Filling a Mixed Aromatic and Charged Site on a Penicillin-Binding C-Terminal Domain

The target is the penicillin-binding C-terminal domain-containing protein from an Elusimicrobiota bacterium, shown here as a sequence that may be only one domain of it. The site poses a mixed problem. Aromatic side chains offer greasy surface, arginines add positive charge, a lone glutamate adds negative charge, and a small patch of serine and alanine asks for close, partly polar contact. A binder has to satisfy all of these side by side, using two helices and a loop. The structures and the outcomes described here are all computed; no experiment has tested them.

Target sequence: MKTRNSRKTTQKQREDSTLTFAPETIMLDFPQDDEQVCGTRYTLRVDAPGAAQAVEVSIDHGPWTACRRASGYWWYDWAGFDSGPHQARAKMRNAEGRVMTTLARHFRVGN

Starting binder, 70 residues: GPRVYELRLDSGRRFRVELAPGADEELFEILLRHFGKTPSDLIFTDAEVEDFRQMAKLWFKPADIKITEV

Predicted complex (target, then binder):
Amino acid sequence: MKTRNSRKTTQKQREDSTLTFAPETIMLDFPQDDEQVCGTRYTLRVDAPGAAQAVEVSIDHGPWTACRRASGYWWYDWAGFDSGPHQARAKMRNAEGRVMTTLARHFRVGN
Amino acid sequence: GPRVYELRLDSGRRFRVELAPGADEELFEILLRHFGKTPSDLIFTDAEVEDFRQMAKLWFKPADIKITEV
């Protein structure tokens, strides 16, 4: 009984917060988790709320680089990379001025 | 711009891509750029076209894009 209520309460509590002040969510859509990237270039896609500003990506703990906005998403054209494992993160500034950062997305570049 | 595209593979295979009315053409051009292509440069390898088909399914609703081998 507590376990069911805890699960529903956690989901309900989050939804209740969303209804009052919708929390802004940034997501790194592509690459997907454990995706194998082929070729010499890759366009990363970030999904962010409409109020998001300063959307950036960092690849392999490198510098944060600005994404361009198009078609309702944010994009970064990545090239010149080595084969093997990589990771990427995205961040934005939300409407309240708070920096929101994704977890690291792990993927790999292969032949 | 045109709503029908032909992908030509270096193996000689061809694929027809049809975008439905109202499908996002800018999104399609971004998908092409992801593979280093433009609407005027649609030469793919066999491996690229398989990745393209999978990515198109993730980016577009099934009703918005149809890809068939010709």

In the starting design, helix 1 of the binder lies over target residues S71, W75, Y42 and T43. Binder E26 hydrogen-bonds to S71, L27 packs on S71 and W75 while its backbone also hydrogen-bonds to S71, and I30 packs on W75. Binder R33 forms a salt bridge with target D77 but sits close to R68, a like charge. Binder H34 packs on Y42 and T43 and hydrogen-bonds to the backbone of T43. From helix 2, M55, L58 and W59 all pack on F30, and W59 also reaches W75. This is the first working design.

The first variant swaps three residues of helix 1: E26D, L27I and I30S. It is predicted to bind worse, so the working design stays. E26 and L27 had served S71, and I30 had packed on W75; the model offers no trustworthy interface for their replacements. One plausible contributor is I30S, since serine is smaller and more polar than isoleucine and offers W75 less greasy surface.

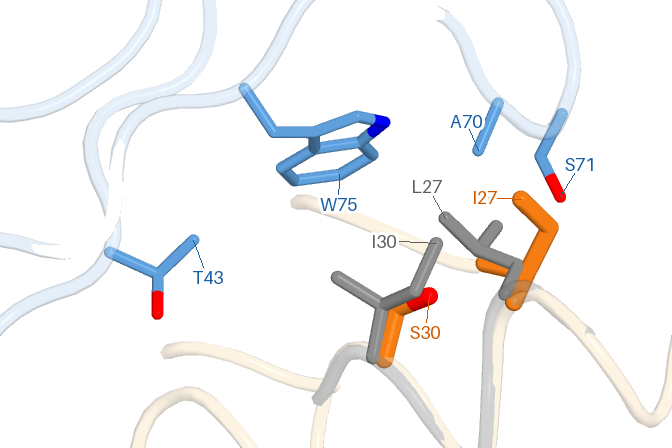
Binder swaps I30S and L27I near target residues T43, A70, S71 and W75, with the old side chains gray, the new ones orange, the target blue, and the variant laid onto the earlier pose. Dashes in these pictures mark polar contacts in a single prediction; some don't hold up in repeat predictions, and the text doesn't count them.

Next come H34M on helix 1 with M55V and W59M on helix 2. This variant is expected to be a weaker binder and is set aside. H34 had held Y42 and T43, M55 had packed on F30, and W59 had covered F30 and W75. The new contacts cannot be read with confidence. Methionine at 59 has no aromatic ring to set against F30 and W75, which may be part of the loss.

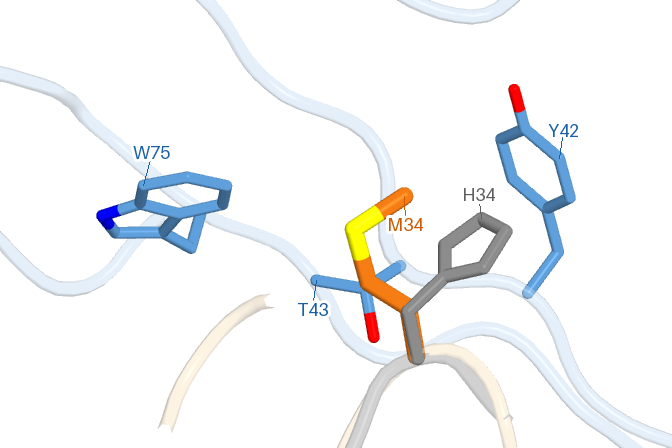
Binder swap H34M near target residues Y42, T43 and W75, laid onto the earlier pose.

Another variant combines D10S in a loop, R33K on helix 1 and M55R on helix 2. The combination is predicted to stabilize the complex by a large margin, and it becomes the working design. Position 10 has no steady contact before or after. K33 keeps the salt bridge with D77 and the uneasy closeness to R68. The clearest change is at 55, where packing on F30 gives way to a salt bridge with target E35, plus a hydrogen bond to Y42 and packing on it. That pairing of opposite charges probably helps, though the three swaps were not separated.

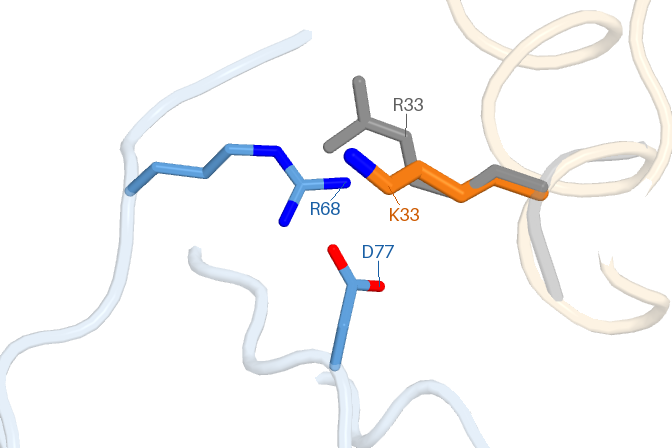
Binder swap R33K near target residues R68 and D77, with the old binder laid onto the new pose.

From this design, E26L and K33Q on helix 1 are joined by D51P on helix 2. The result is predicted to destabilize the complex, and the swaps are not kept. In the working design, E26 packs on A70 and hydrogen-bonds to both the side chain and the backbone of S71. L26 keeps only the packing, as its greasy side chain cannot hydrogen-bond, and this may well matter. Q33 trades the salt bridge with D77 for a hydrogen bond to R68, while position 51 has no steady contact either way.

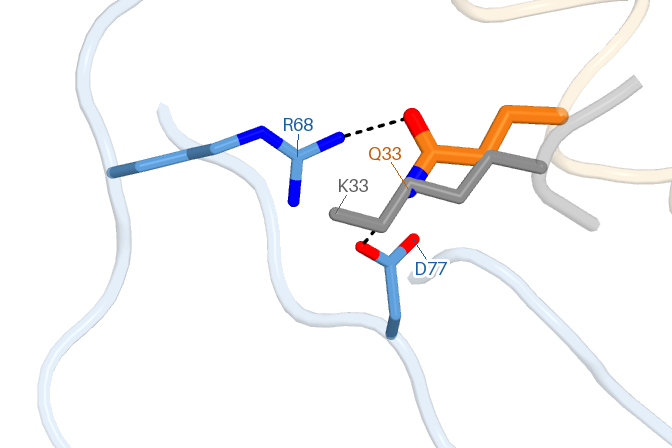
Binder swap K33Q near target residues R68 and D77.

The variant with L27I, H34E and R55E is expected to be a far weaker binder, and the working design stands. L27 had packed on W75 and bonded to S71 through its backbone, H34 had held Y42 and T43, and R55 had paired with E35. No replacement contact is predicted reliably. R55E puts a negative charge where a positive one had met E35, so repulsion is a likely factor.

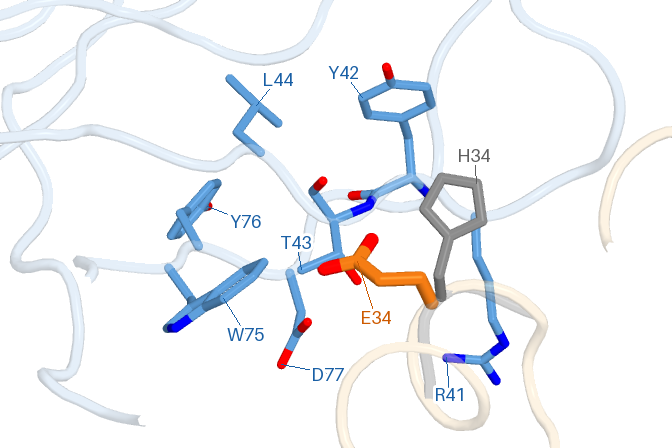
Binder swap H34E near target residues R41, Y42, T43, L44, W75, Y76 and D77, laid onto the earlier pose.

E26Q and K33A on helix 1 are now tried with W59Y on helix 2. Together they are predicted to bind better, and all three are carried forward. Q26 still packs on A70 and hydrogen-bonds to the S71 side chain, though the bond to the S71 backbone is gone. Y59 keeps its packing on F30 and W75. A33 gives up the salt bridge with D77 and makes only light contact with R41 and T43, but it also removes a positive charge from beside R68, which may repay the loss.

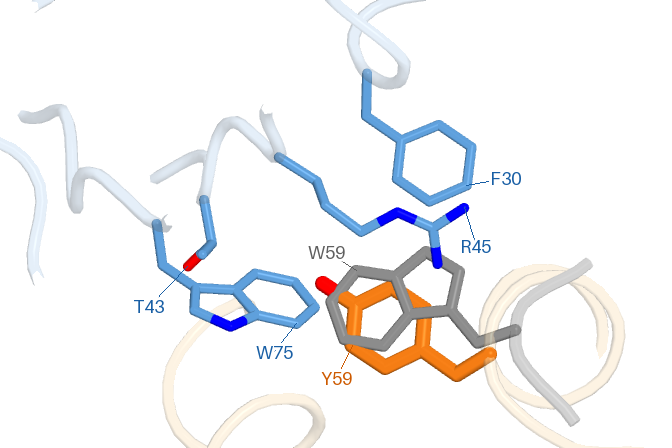
Binder swap W59Y near target residues F30, T43, R45 and W75.

D24T in the loop before helix 1 is combined with I30T and A33K on the helix. This variant is predicted to bind much worse and is dropped. D24 had hydrogen-bonded to S71, I30 had packed on W75, and A33 had barely met the target; the replacements have no dependable modelled contacts. Threonine at 30 is more polar than isoleucine and probably suits W75 less. A33K also restores a lysine that an earlier working design carried, so that swap alone is not an obvious culprit.

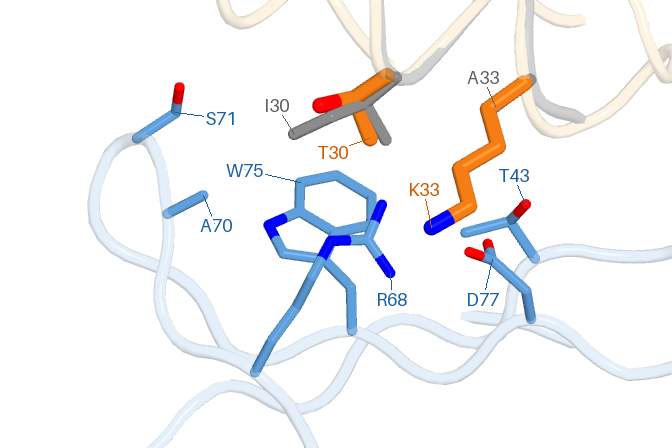
Binder swaps I30T and A33K near target residues T43, R68, A70, S71, W75 and D77, laid onto the earlier pose.

With G36W in a loop and R55Y and L58M on helix 2, the complex is predicted to be strongly destabilized, leaving the working design in place. G36 had only grazed R41, R55 had bridged to E35 and engaged Y42, and L58 had packed on F30. The variant's own contacts are unclear. Tyrosine at 55 could still offer a ring to Y42, but it lacks the positive charge that pairs with E35, a likely cost.

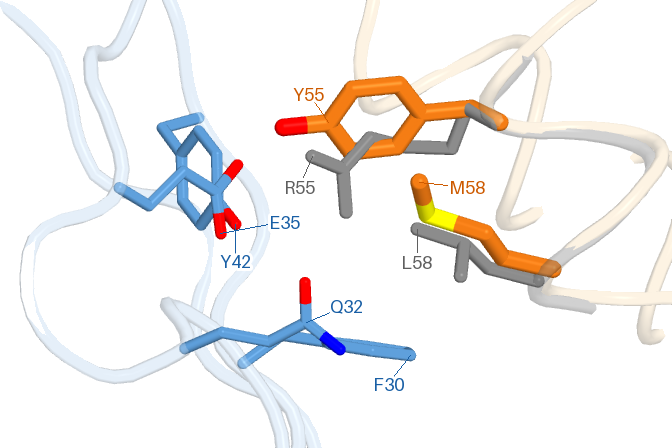
Binder swaps R55Y and L58M near target residues F30, Q32, E35 and Y42, laid onto the earlier pose.

L27M, I30K and R55L make up the following variant, which is expected to be a much weaker binder; none of them is retained. The working design has L27 on S71 and W75, I30 on W75, and R55 on E35 and Y42, and nothing in the variant's model convincingly replaces these. I30K places a charge where a greasy side chain had met W75, and R55L removes a charge that had a partner. Either could contribute.

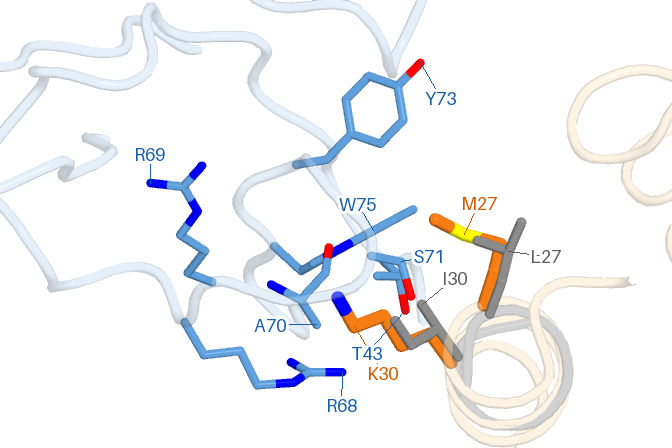
Binder swaps I30K and L27M near target residues T43, R68, R69, A70, S71, Y73 and W75, laid onto the earlier pose.

L27E on helix 1 is paired with D51E and R55A on helix 2. Much worse binding is predicted, and the working design is unchanged. L27 had packed on S71 and W75, D51 had sat at the edge of C38, and R55 had bridged to E35. How the new side chains would sit is uncertain. A charged glutamate is a poor substitute for leucine in greasy packing, which may explain part of the drop.

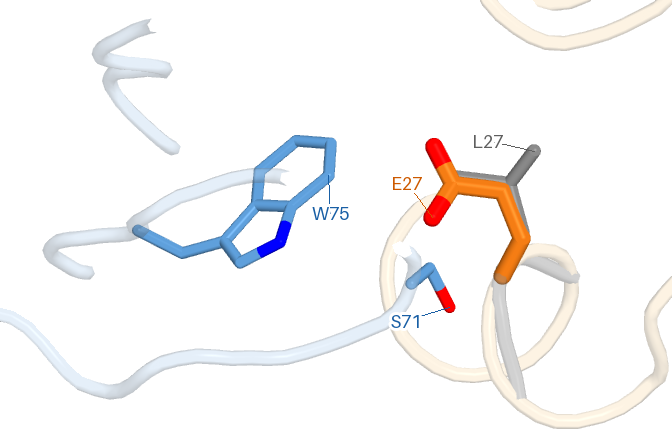
Binder swap L27E near target residues S71 and W75, laid onto the earlier pose.

D24H, I30V and H34N all fall in or just before helix 1. The variant is predicted to destabilize the complex severely, so the earlier residues remain. They had supplied a hydrogen bond to S71 (D24), packing on W75 (I30), and both packing and a hydrogen bond at Y42 and T43 (H34). The model does not settle on a new arrangement. Asparagine is smaller than histidine and has no ring, so it probably covers Y42 and T43 less well.

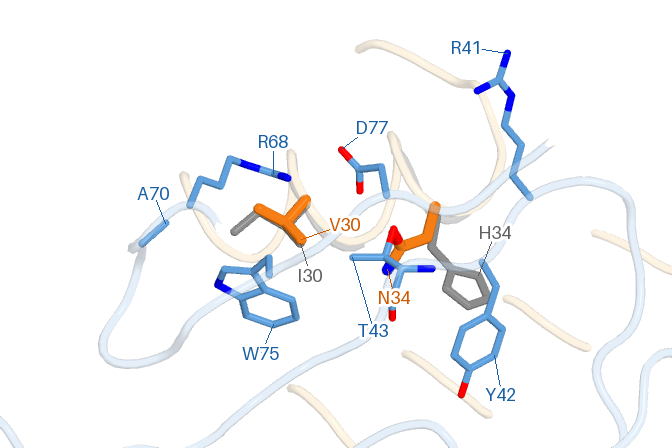
Binder swaps I30V and H34N near target residues R41, Y42, T43, R68, A70, W75 and D77, laid onto the earlier pose.

The next set is D24Y, D51S and L58F. A far weaker binder is expected, and the set is rejected. D24 had bonded to S71, D51 had touched C38 lightly, and L58 had packed on F30. The contacts do not explain the size of this fall: tyrosine can still hydrogen-bond and phenylalanine is still greasy. Both are larger than what they replace, so crowding is possible but unproven.

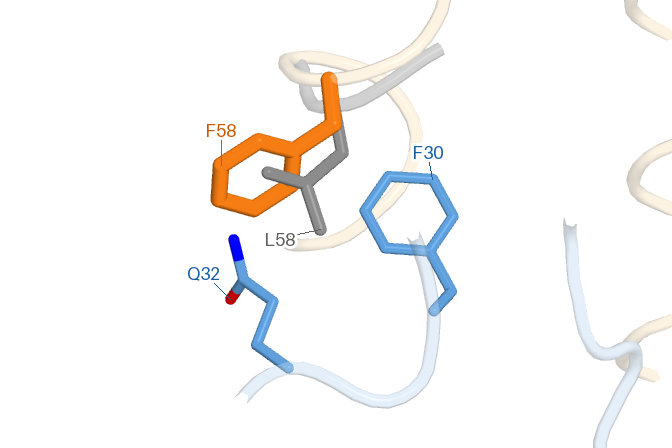
Binder swap L58F near target residues F30 and Q32, laid onto the earlier pose.

D24N, A33V and L58G form another variant, and it too is predicted to bind far worse than the working design, which is kept. D24 and L58 had served S71 and F30, while A33 had made slight contact with R41 and T43. No interface can be assigned to the variant with confidence. Glycine has no side chain to pack on F30, so L58G is a reasonable suspect, though not an isolated one.

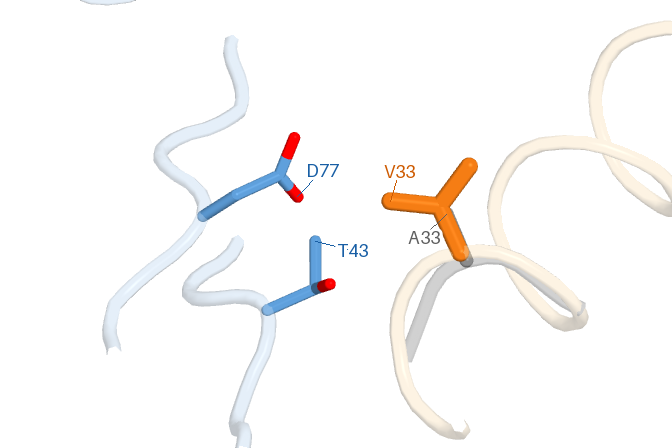
Binder swap A33V near target residues T43 and D77, laid onto the earlier pose.

In D24L, Q26S and I30F, the changes gather around S71, A70 and W75. The complex is predicted to be much less stable, and the working design holds. D24 and Q26 had both hydrogen-bonded to S71, Q26 had also packed on A70, and I30 had packed on W75. The replacements' contacts remain unresolved. A leucine side chain cannot hydrogen-bond, so D24L probably leaves S71 less well served.

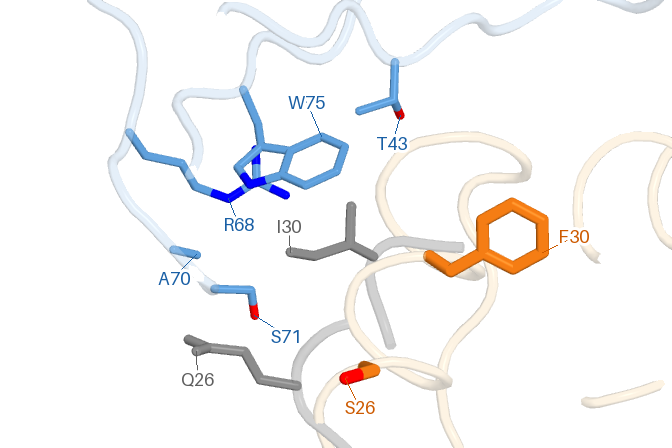
Binder swaps Q26S and I30F near target residues T43, R68, A70, S71 and W75, laid onto the earlier pose.

Q26M is tested with R55E and L58I. The variant is expected to bind much more weakly and goes no further. It replaces the Q26 contacts with A70 and S71, the R55 contacts with E35 and Y42, and the L58 packing on F30, without a credible new interface. Glutamate at 55 again sets like charges near each other at E35, the likeliest chemical objection.

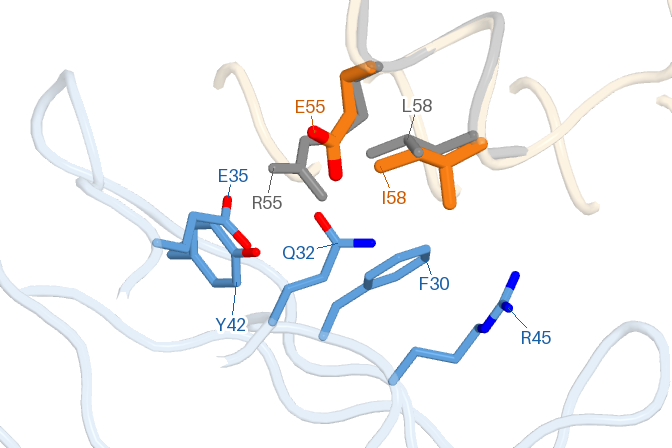
Binder swaps L58I and R55E near target residues F30, Q32, E35, Y42 and R45, laid onto the earlier pose.

V17I, in a strand away from the target, accompanies H34M and R55H. Binding is predicted to be far worse, and the working design is retained. V17 had no steady contact, whereas H34 had held Y42 and T43 and R55 had held E35 and Y42. The variant's contacts are not reliably modelled. Methionine's side chain cannot make the hydrogen bond that H34 gives the T43 backbone, a probable loss.

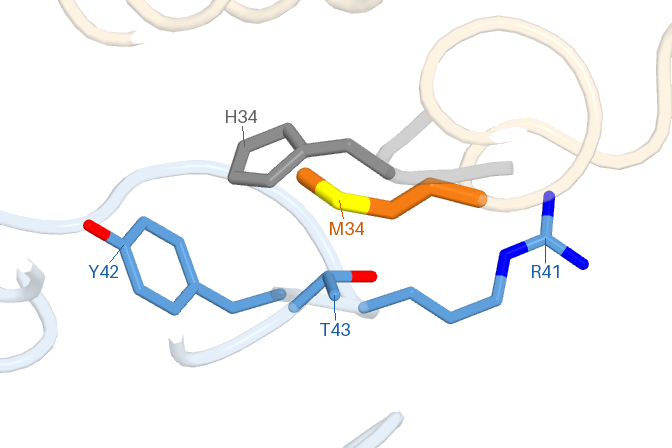
Binder swap H34M near target residues R41, Y42 and T43.

L27M, F35W and R55E are combined next. This variant is predicted to destabilize the complex greatly, and its swaps are discarded. L27 had packed on S71 and W75 and R55 had bridged to E35, while F35 had no steady target contact. The new interface cannot be trusted. The reversed charge at 55 may again be repelled by E35, but the other two swaps could also contribute.

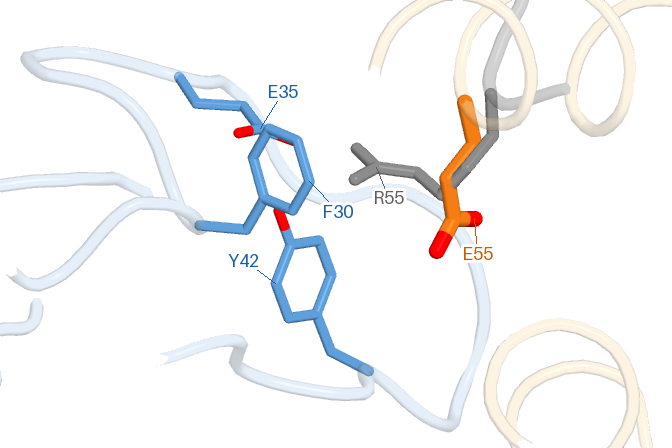
Binder swap R55E near target residues F30, E35 and Y42, laid onto the earlier pose.

Q26H, I30F and H34V change three helix 1 positions at once. The variant is expected to be a far weaker binder and does not replace the working design. Q26 had met A70 and S71, I30 had met W75, and H34 had met Y42 and T43; what the new residues would do is unclear. Valine's side chain cannot hydrogen-bond to the T43 backbone as H34 does, which is one likely cost.

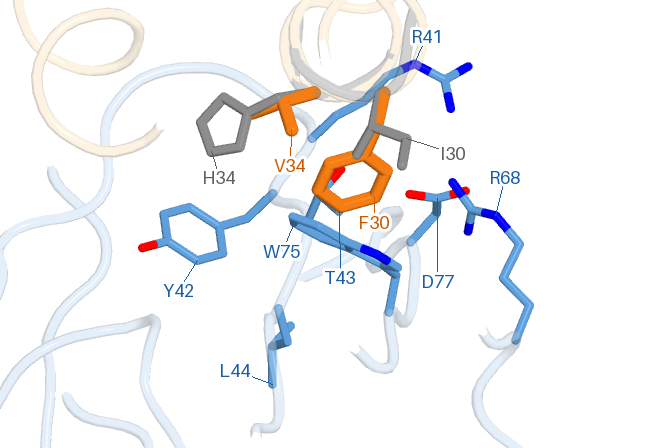
Binder swaps I30F and H34V near target residues R41, Y42, T43, L44, R68, W75 and D77, laid onto the earlier pose.

The overall best is therefore the design with E26Q, K33A and W59Y added to D10S and M55R. It is predicted to bind far better than the starting design, through an interface modelled with confidence.

Final binder: GPRVYELRLSSGRRFRVELAPGADEQLFEILLAHFGKTPSDLIFTDAEVEDFRQRAKLYFKPADIKITEV

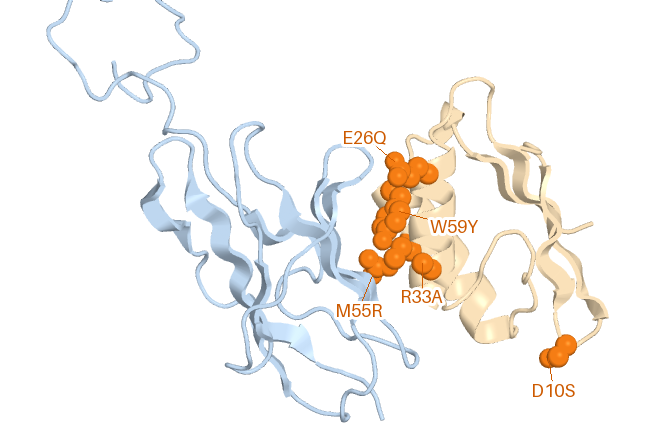
The whole final complex, with the target pale blue, the binder pale orange, and the side chains that differ from the start shown as orange spheres.

What the predictions favor is a binder that answers each part of the site in kind. Near S71 and A70, they favor side chains that can hydrogen-bond: D24, and Q26, which also packs on A70. Being able to hydrogen-bond is not enough by itself, since variants with other polar residues there also fell. Against W75, they favor greasy L27 and I30; polar or charged replacements look unwise, and even close relatives such as methionine or valine appeared only in variants that lost. At Y42 and T43, H34 offers both a ring and a hydrogen bond, and no variant without it was predicted to improve. At E35, the positive charge of R55 is the best-supported choice, with a negative charge there the clearest thing to avoid. Facing F30, L58 is favored, joined by an aromatic residue at 59, where tyrosine serves in the best design. Beside R68, small and neutral A33 is favored, though lysine was tolerated in an earlier working design. Because swaps were always made in groups, these are preferences to test one position at a time, not settled rules.